Substitutions in a minibinder against a SiaC family protein

The site on this bacterial SiaC family regulatory phosphoprotein domain-containing protein posed a problem of mixed chemistry. Its mostly helical surface placed methionine, leucine and aromatic side chains between a basic patch and an acidic one, so a partner had to cover nonpolar groups while accommodating both kinds of charge.

Target sequence: MERLLIGASQKIPLVHMDADKGVIELKGRSTPEDTDKLFGPIIKWVEAYVNEAKPLTIVNFHFEYFNSSSTKALMRLINKMVALEKKDSYEIEINWLYFDEDMLEYGQDFEELSGLTFNFIESDYSNINFDLESY

Starting binder, 90 residues: ETRLIRGLRAGPGNVRAMAALDITDEDLEALYQAVMADDELRQSVVRAVAVLETRIANLGPGDPPDDADDLRTLLMQLQRTLRRYDAAQQ

Predicted complex (target, then binder):
């Protein structure tokens, strides 16, 4: 599968999805003007990946903020990942990084409503690395 | 009055239609402010949460995944509104 890499902006998170490494990462701010244009390819990538997933998939969420349309898209994205837990011999590790209580509560809500288990990791958002050249 | 508030006032039988709405951050803020000012609306939200919990618990393989996820998202948004209300009462 081809890697999906999108650079961060004020409205778009950094997206890094690499099937060879079994890594899915979204970080930054998500307030897209066209939510489907951003999340459509992301969700389709995950739908394809679950058919050829690595034994361990690592998912990192590190949001500063996201709007209500992104909340809806994230619910759909996260629930596509349920297939990675239920397939034979697959394991998923979901890391939800947060810097305040509101973001922690969002992660807890997504965990409850998906039935997946998240690792909650307190993090300083000022240290997020958005450098595409490190990818 | 937003479509979300109108739907909640009409009763919990409308939760699927409400879940299909394009609910904006402005809609959610308007809901919170309306709940703070109107206890009857707050009780409608509480009832909608209970209905959503029941419908989600009874989802099966025949239910479209995106529709199911829209119900879950609406449930989250209403629960968060009620938590904001509860925190403001402290």
């Amino acid at each position: 599968m081809e890697r999906l890499l999108i650079g961060a902006s004020q409205k778009i998170p950094l997206v890094h999805m690499d099937a060879d490494k079994g890594v899915i990462e979204l970080k930054g701010r998500s307030t897209p003007e066209d939510t489907d244009k951003l999340f459509g390819p992301i969700i389709k990538w995950v739908e394809a990946y679950v058919n050829e997933a690595k034994p361990l998939t690592i998912v990192n969420f590190h949001f500063e903020y996201f709007n209500s349309s992104s909340t809806k898209a994230l619910m759909r994205l996260i629930n596509k990942m349920v297939a990675l837990e239920k397939k034979d011999s697959y394991e998923i590790e979901i890391n939800w990084l947060y810097f305040d209580e509101d973001m922690l509560e969002y992660g807890q809500d997504f965990e409850e409503l998906s039935g997946l288990t998240f690792n909650f990791i307190e993090s300083d958002y000022s240290n997020i690395n958005f450098d595409l050249e490190s990818y | 009055e937003t479509r979300l508030i109108r739907g909640l006032r009409a009763g919990p039988g409308n939760v699927r239609a409400m879940a299909a709405l394009d609910i904006t951050d402005e809609d959610l803020e308007a809901l919170y402010q309306a709940v703070m000012a109107d206890d009857e609306l707050r009780q409608s939200v509480v009832r909608a949460v209970a209905v959503l919990e029941t419908r989600i618990a009874n989802l099966g393989p025949g239910d479209p995944p995106d529709d199911a996820d829209d119900l879950r998202t609406l449930l989250m948004q209403l629960q968060r509104t009620l938590r904001r209300y509860d925190a403001a009462q402290q």

Every structure and effect described here came from computational prediction, and none was measured. The starting design was the first lead, and each mutant was built on the current lead and compared with it.

Mutant 1 combined A19L, A20E and M76F. In binder helix 2, A19 had made a backbone hydrogen bond to target K72, which A20 grazed. In helix 5, M76 had rested against target Y106, D109, F110 and L113. The substitutions rendered the binder far less sticky in the prediction. No reliable pose emerged, so the damage could not be traced to one position.

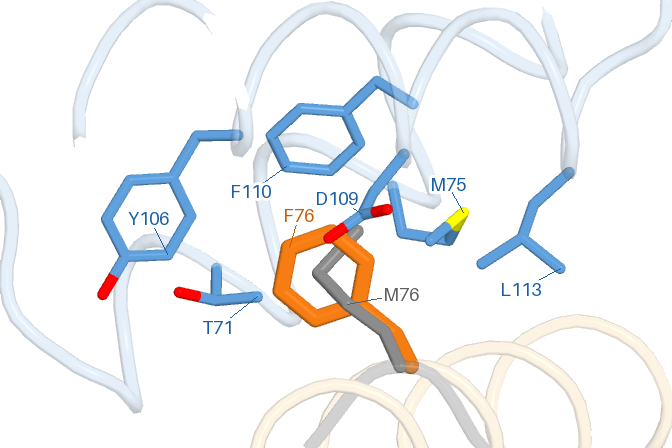
M76F is shown with the old side chain in gray, the new one in orange, and target residues including Y106, F110 and L113 in blue. Each close-up shows one of several predicted models, with close polar atoms joined by dashes; only those that persist from model to model count as bonds in the text.

Mutant 2 carried M76Y alone, replacing the methionine that lay against that largely nonpolar patch. Predicted affinity was severely compromised. Again the binder could not be placed with confidence. The patch probably accommodated a slender, flexible chain better than a rigid aromatic ring.

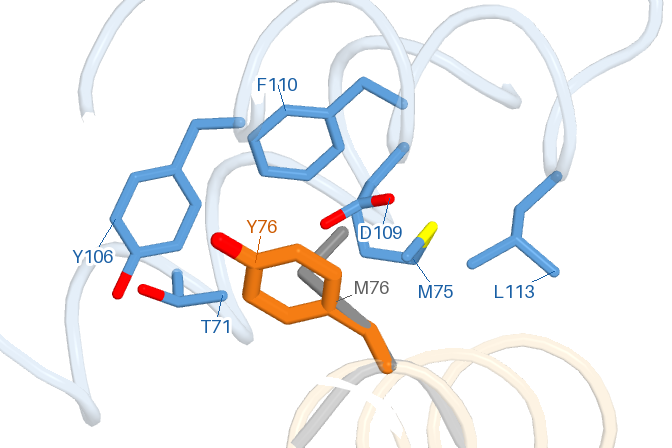
M76Y is laid onto the earlier design's pose, beside target Y106, D109, F110 and L113.

Mutant 3, D70G, removed a helix 5 aspartate that had touched target K72 and formed a salt bridge with target R76. The change hurt modelled binding. Glycine hardly reached K72, and binder L21 and D66 lost their contacts with these two basic residues. Losing a complementary charge was the likely cause, although glycine may also have loosened the helix.

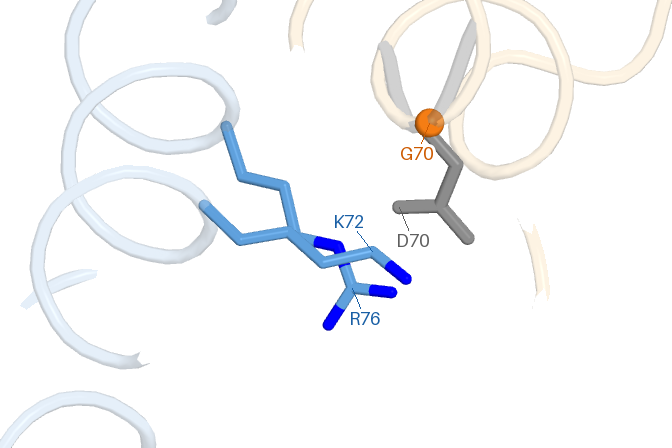
D70G is shown with target K72 and R76.

Mutant 4, Q77W, replaced a helix 5 glutamine that had only brushed target S68. The substitution was predicted to make the binder stickier. Tryptophan lay against target S68 and T71, suggesting that its broad ring covered surface left open around these small side chains. This mutant became the current lead.

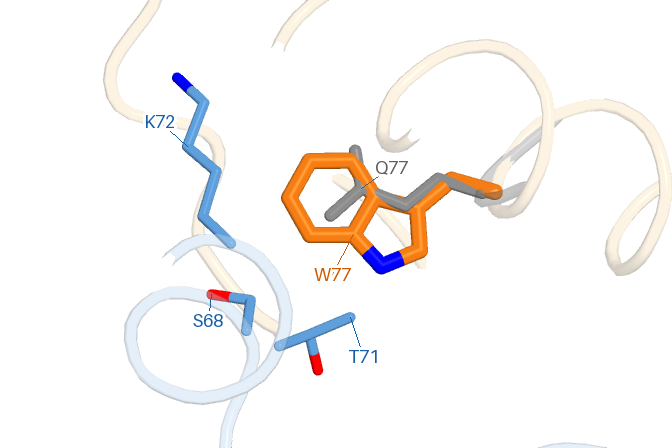
Q77W is shown with target S68, T71 and K72.

Mutant 5, R3E, reversed a charge in helix 1, where the arginine had no lasting target contact. Computed affinity was roughly conserved. The glutamate also stayed clear of the target, which probably explained the indifference, although binder R72 gained a hydrogen bond to the backbone of target L113. The substitution was not kept.

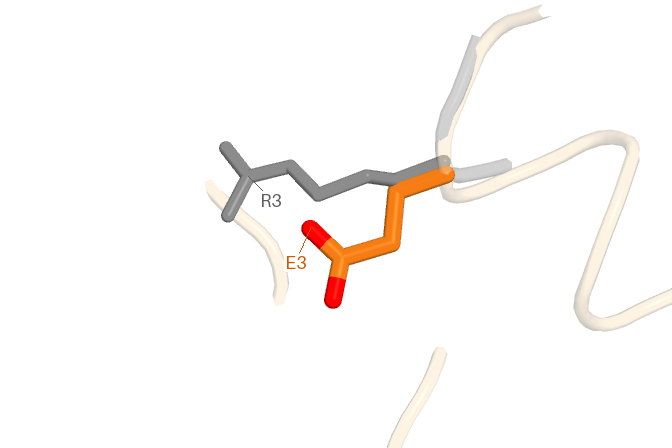
R3E is shown with no target residue near enough to draw.

Mutant 6 combined L21T, D66L and R72E. The backbone of binder loop residue L21 had bonded to target K72, while D66 and R72 in helix 5 had touched target R76 and M75, respectively. The changes badly hurt predicted binding. T21 kept the backbone bond, L66 left the target, and E72 met target M75 and L113 and hydrogen-bonded to N79. Removing an acid near the basic patch and reversing the charge at 72 were both plausible causes.

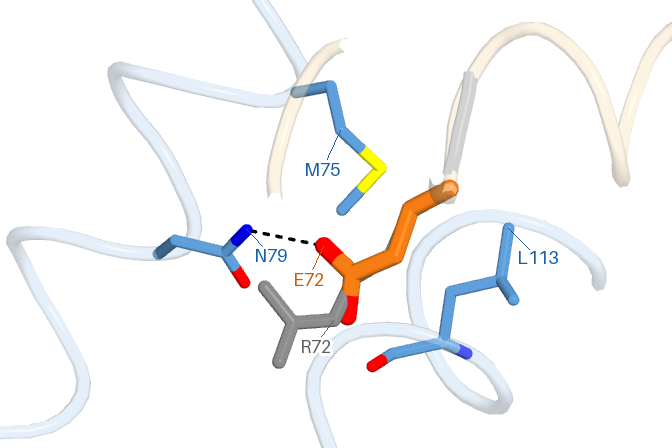
R72E is shown with target M75, N79 and L113.

Mutant 7 carried L21R, R72F and R83Q. Binder L21 had bonded to target K72, binder R72 had leaned on target M75, and R83 in helix 5 had paired with target D109. The modelled binder became much less sticky. Its placement was too uncertain to read contacts from, though glutamine could not have preserved the salt bridge.

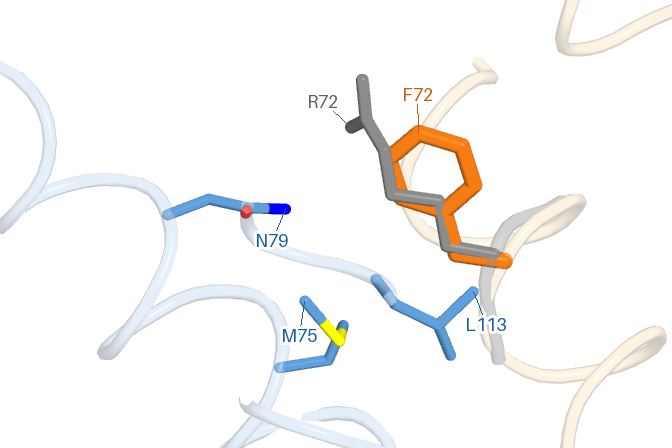
R72F is shown with target M75, N79 and L113.

Mutant 8 combined T24L, D70W and W77Y. Binder loop residue T24 had grazed target S68, D70 had engaged target K72 and R76, and W77 had covered target S68 and T71. Expected affinity was greatly compromised. L24 remained peripheral, and Y77 retained both neighbors while adding a hydrogen bond to the S68 backbone. W70 still touched K72 but lacked the salt bridge, a likely contributor given the D70G result.

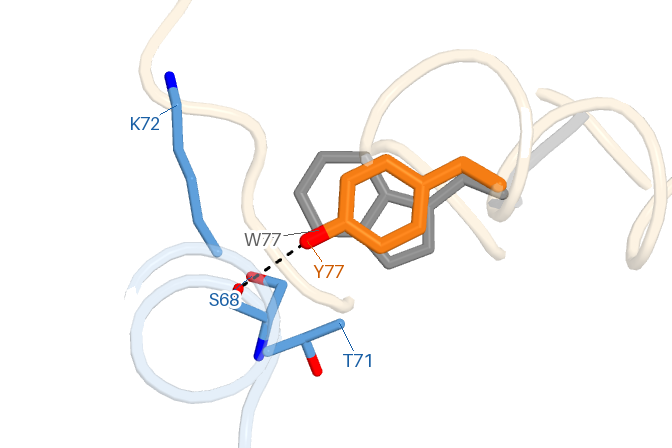
W77Y is shown with target S68, T71 and K72.

Mutant 9 placed L75I, M76N and R83M in helix 5. Binder L75 had touched target L113, M76 had occupied the nonpolar patch, and R83 had paired with target D109. Together they sharply hurt computed binding, and no dependable pose was found. A short polar asparagine probably suited the patch poorly, but its effect was not isolated.

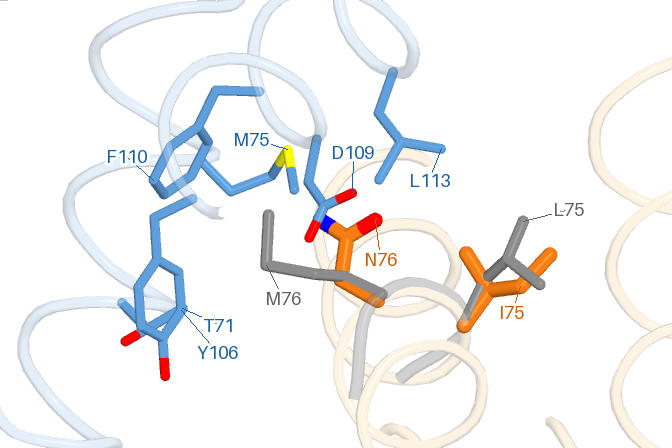
M76N and L75I are laid onto the earlier design's pose, near target Y106, F110 and L113.

Mutant 10 combined A19L, A20G and D66E. The two alanines had sat by target K72, with A19 bonding through its backbone, and D66 had touched target R76. The binder was predicted to be less sticky. L19 only skimmed K72, G20 and E66 made no persistent contact, and binder L21 also lost its backbone bond. The end of helix 2 may have shifted.

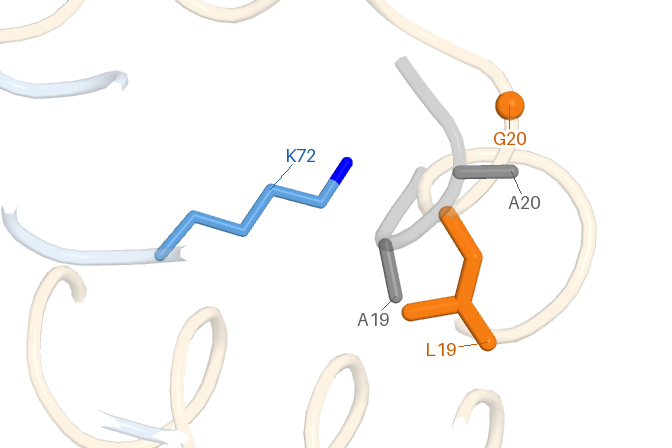
A19L and A20G are shown with target K72.

Mutant 11 carried D69E, R72E and L75I. In helix 5, D69 had lain against target M75, R76 and N79, hydrogen-bonding to the last. Binder R72 had touched target M75, and binder L75 target L113. Modelled affinity was heavily compromised. Both glutamates bonded to N79, while I75 nearly lost L113. As in mutant 6, an acid at 72 may have been unwelcome near the target's acidic helix, despite the added hydrogen bond.

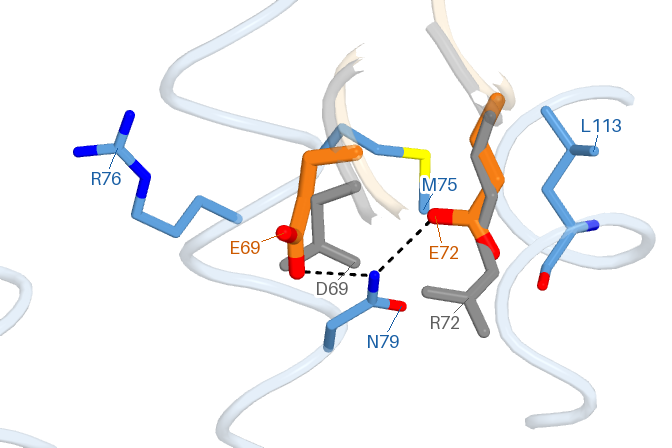
D69E and R72E are shown with target M75, R76, N79 and L113.

Mutant 12 combined A20G, D25K and D70L. Binder A20 had grazed target K72, D25 in helix 3 had touched target N67 and hydrogen-bonded with S68, and D70 had paired with target R76. The changes greatly hurt predicted binding. G20 stayed marginal, K25 exchanged the S68 bonds for one to target Y106, and L70 touched K72 without a salt bridge. The loss of either aspartate could have contributed.

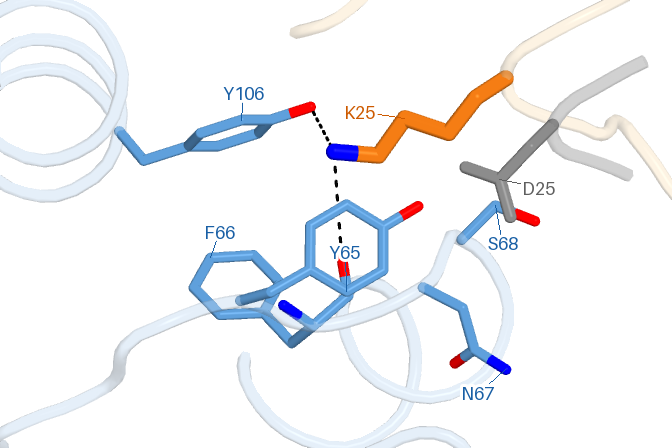
D25K is shown with target Y65, N67, S68 and Y106.

Mutant 13 carried T24I, L75V and R80S. Binder T24 had brushed target S68 and L75 had touched target L113, while R80 in helix 5 had bridged target D102 and D109 and lain along Y106. The computed result was a far less sticky binder. I24 and V75 kept similar contacts, but S80 scarcely reached Y106, and binder A19 and L21 lost their backbone bonds. The missing salt bridges seemed the likeliest explanation.

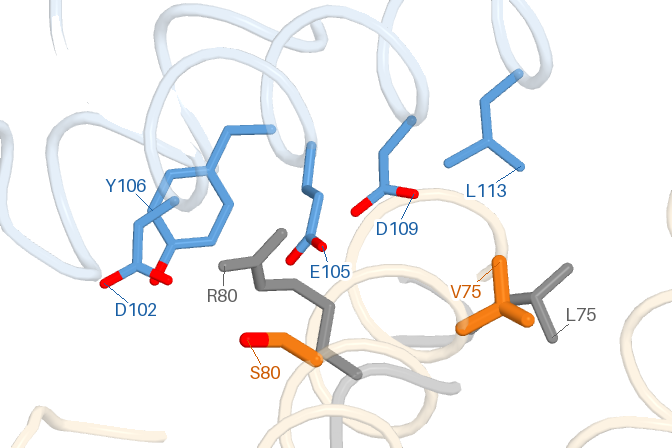
R80S and L75V are shown with target D102, Y106, D109 and L113.

Mutant 14 combined T2S and G11D in binder loops with Q79R in helix 5. None of the old residues had held a steady target contact. Predicted affinity was improved. S2 and D11 remained off the interface, while R79 formed a salt bridge with target E112. That pairing plausibly extended the charge match, although Q79R was not tested alone. All three substitutions joined Q77W in the current lead.

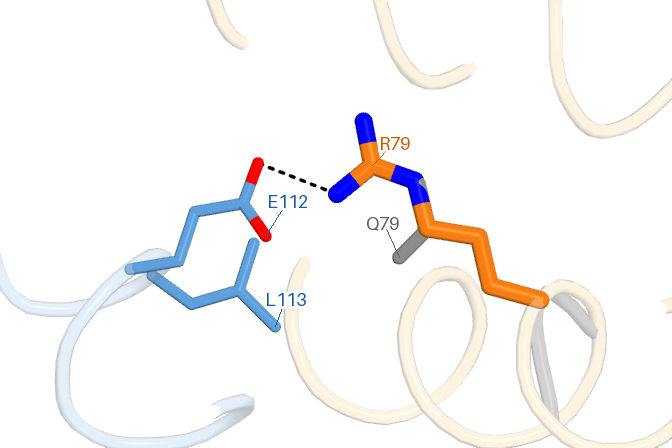
Q79R is shown with target E112 and L113.

Mutant 15 carried R72V, R79M and R80A. Binder R72 had touched target M75 and L113, R79 had paired with target E112, and R80 with target D102 and D109. The changes severely hurt modelled binding. V72 kept both nonpolar neighbors, but M79 only grazed L113 and A80 lost contact. Stripping positive charge from the face opposite the acidic patch was the probable cause.

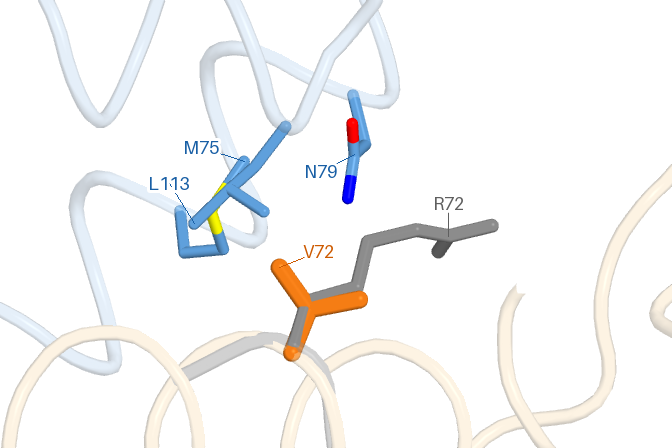
R72V is shown with target M75, N79 and L113.

Mutant 16, R72K, exchanged the binder arginine lying against target M75 and L113. It left the binder about as sticky as before in the prediction. Lysine kept both contacts and hydrogen-bonded to the L113 backbone, suggesting that either long, positively charged chain could serve. The current lead was unchanged.

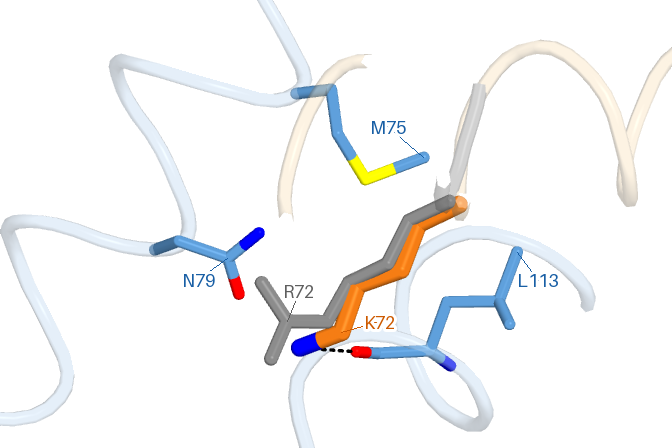
R72K is shown with target M75, N79 and L113.

Mutant 17, D70E, lengthened the binder acid that had paired with target R76. Computed affinity was essentially conserved. Glutamate formed its salt bridge with target K72 instead, so an acid here could apparently use either basic partner. Contacts from binder L21 and D66 lapsed without evident net cost. The substitution was not carried forward.

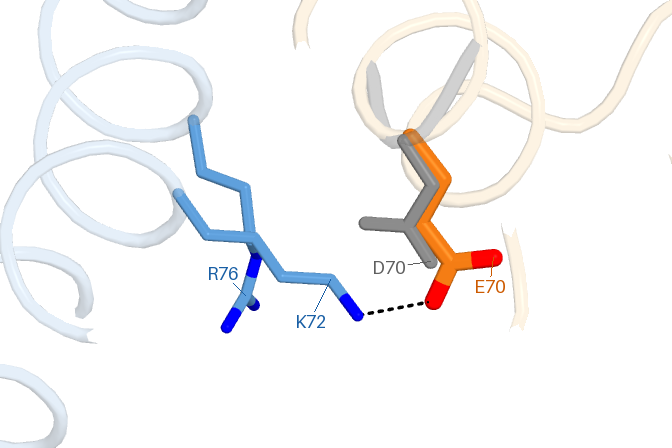
D70E is shown with target K72 and R76.

Mutant 18, I23Q, altered a binder loop residue whose backbone had bonded to target S68. The change was about neutral for predicted binding. Glutamine kept that bond, presumably because it needed no particular side chain, while contacts elsewhere were both gained and lost. The current lead stayed in place.

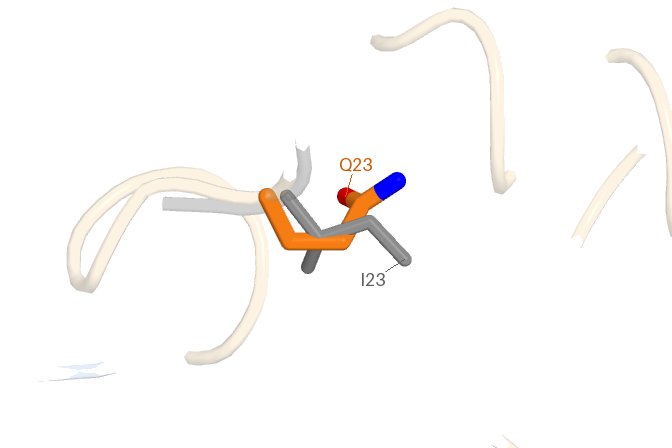
I23Q is shown with no target residue near enough to draw.

The best design overall was mutant 14, carrying T2S, G11D, Q77W and Q79R. Its interface was confidently modelled, and its predicted binding was far better than that of the starting design.

Final sequence: ESRLIRGLRADPGNVRAMAALDITDEDLEALYQAVMADDELRQSVVRAVAVLETRIANLGPGDPPDDADDLRTLLMWLRRTLRRYDAAQQ

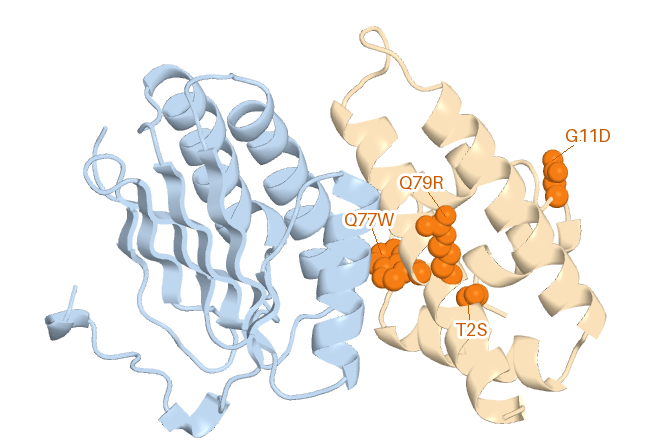
The whole final complex is shown with the target in pale blue, the binder in pale orange, and side chains that differ from the start as orange spheres.

The predictions favored a binder whose helix 5 matched the target's chemistry along its length. Acids at binder positions 66, 69 and 70 faced the basic patch, with either aspartate or glutamate serving at 70. In the middle, the preferred residues were arginine or lysine at 72, flexible methionine at 76 against target Y106, F110 and L113, and tryptophan at 77 over target S68 and T71. Arginines at 79, 80 and 83 met the acidic patch, though the evidence for each came from combined substitutions. Binder residues 19, 21, 23 and 25 added backbone hydrogen bonds to target K72 and S68. Single substitutions argued against tyrosine at 76 and glycine at 70. Less directly, the predictions disfavored other uncharged residues at 70, phenylalanine or asparagine at 76, an acid at 72, lysine at 25, and removal of the arginines facing the target's acids.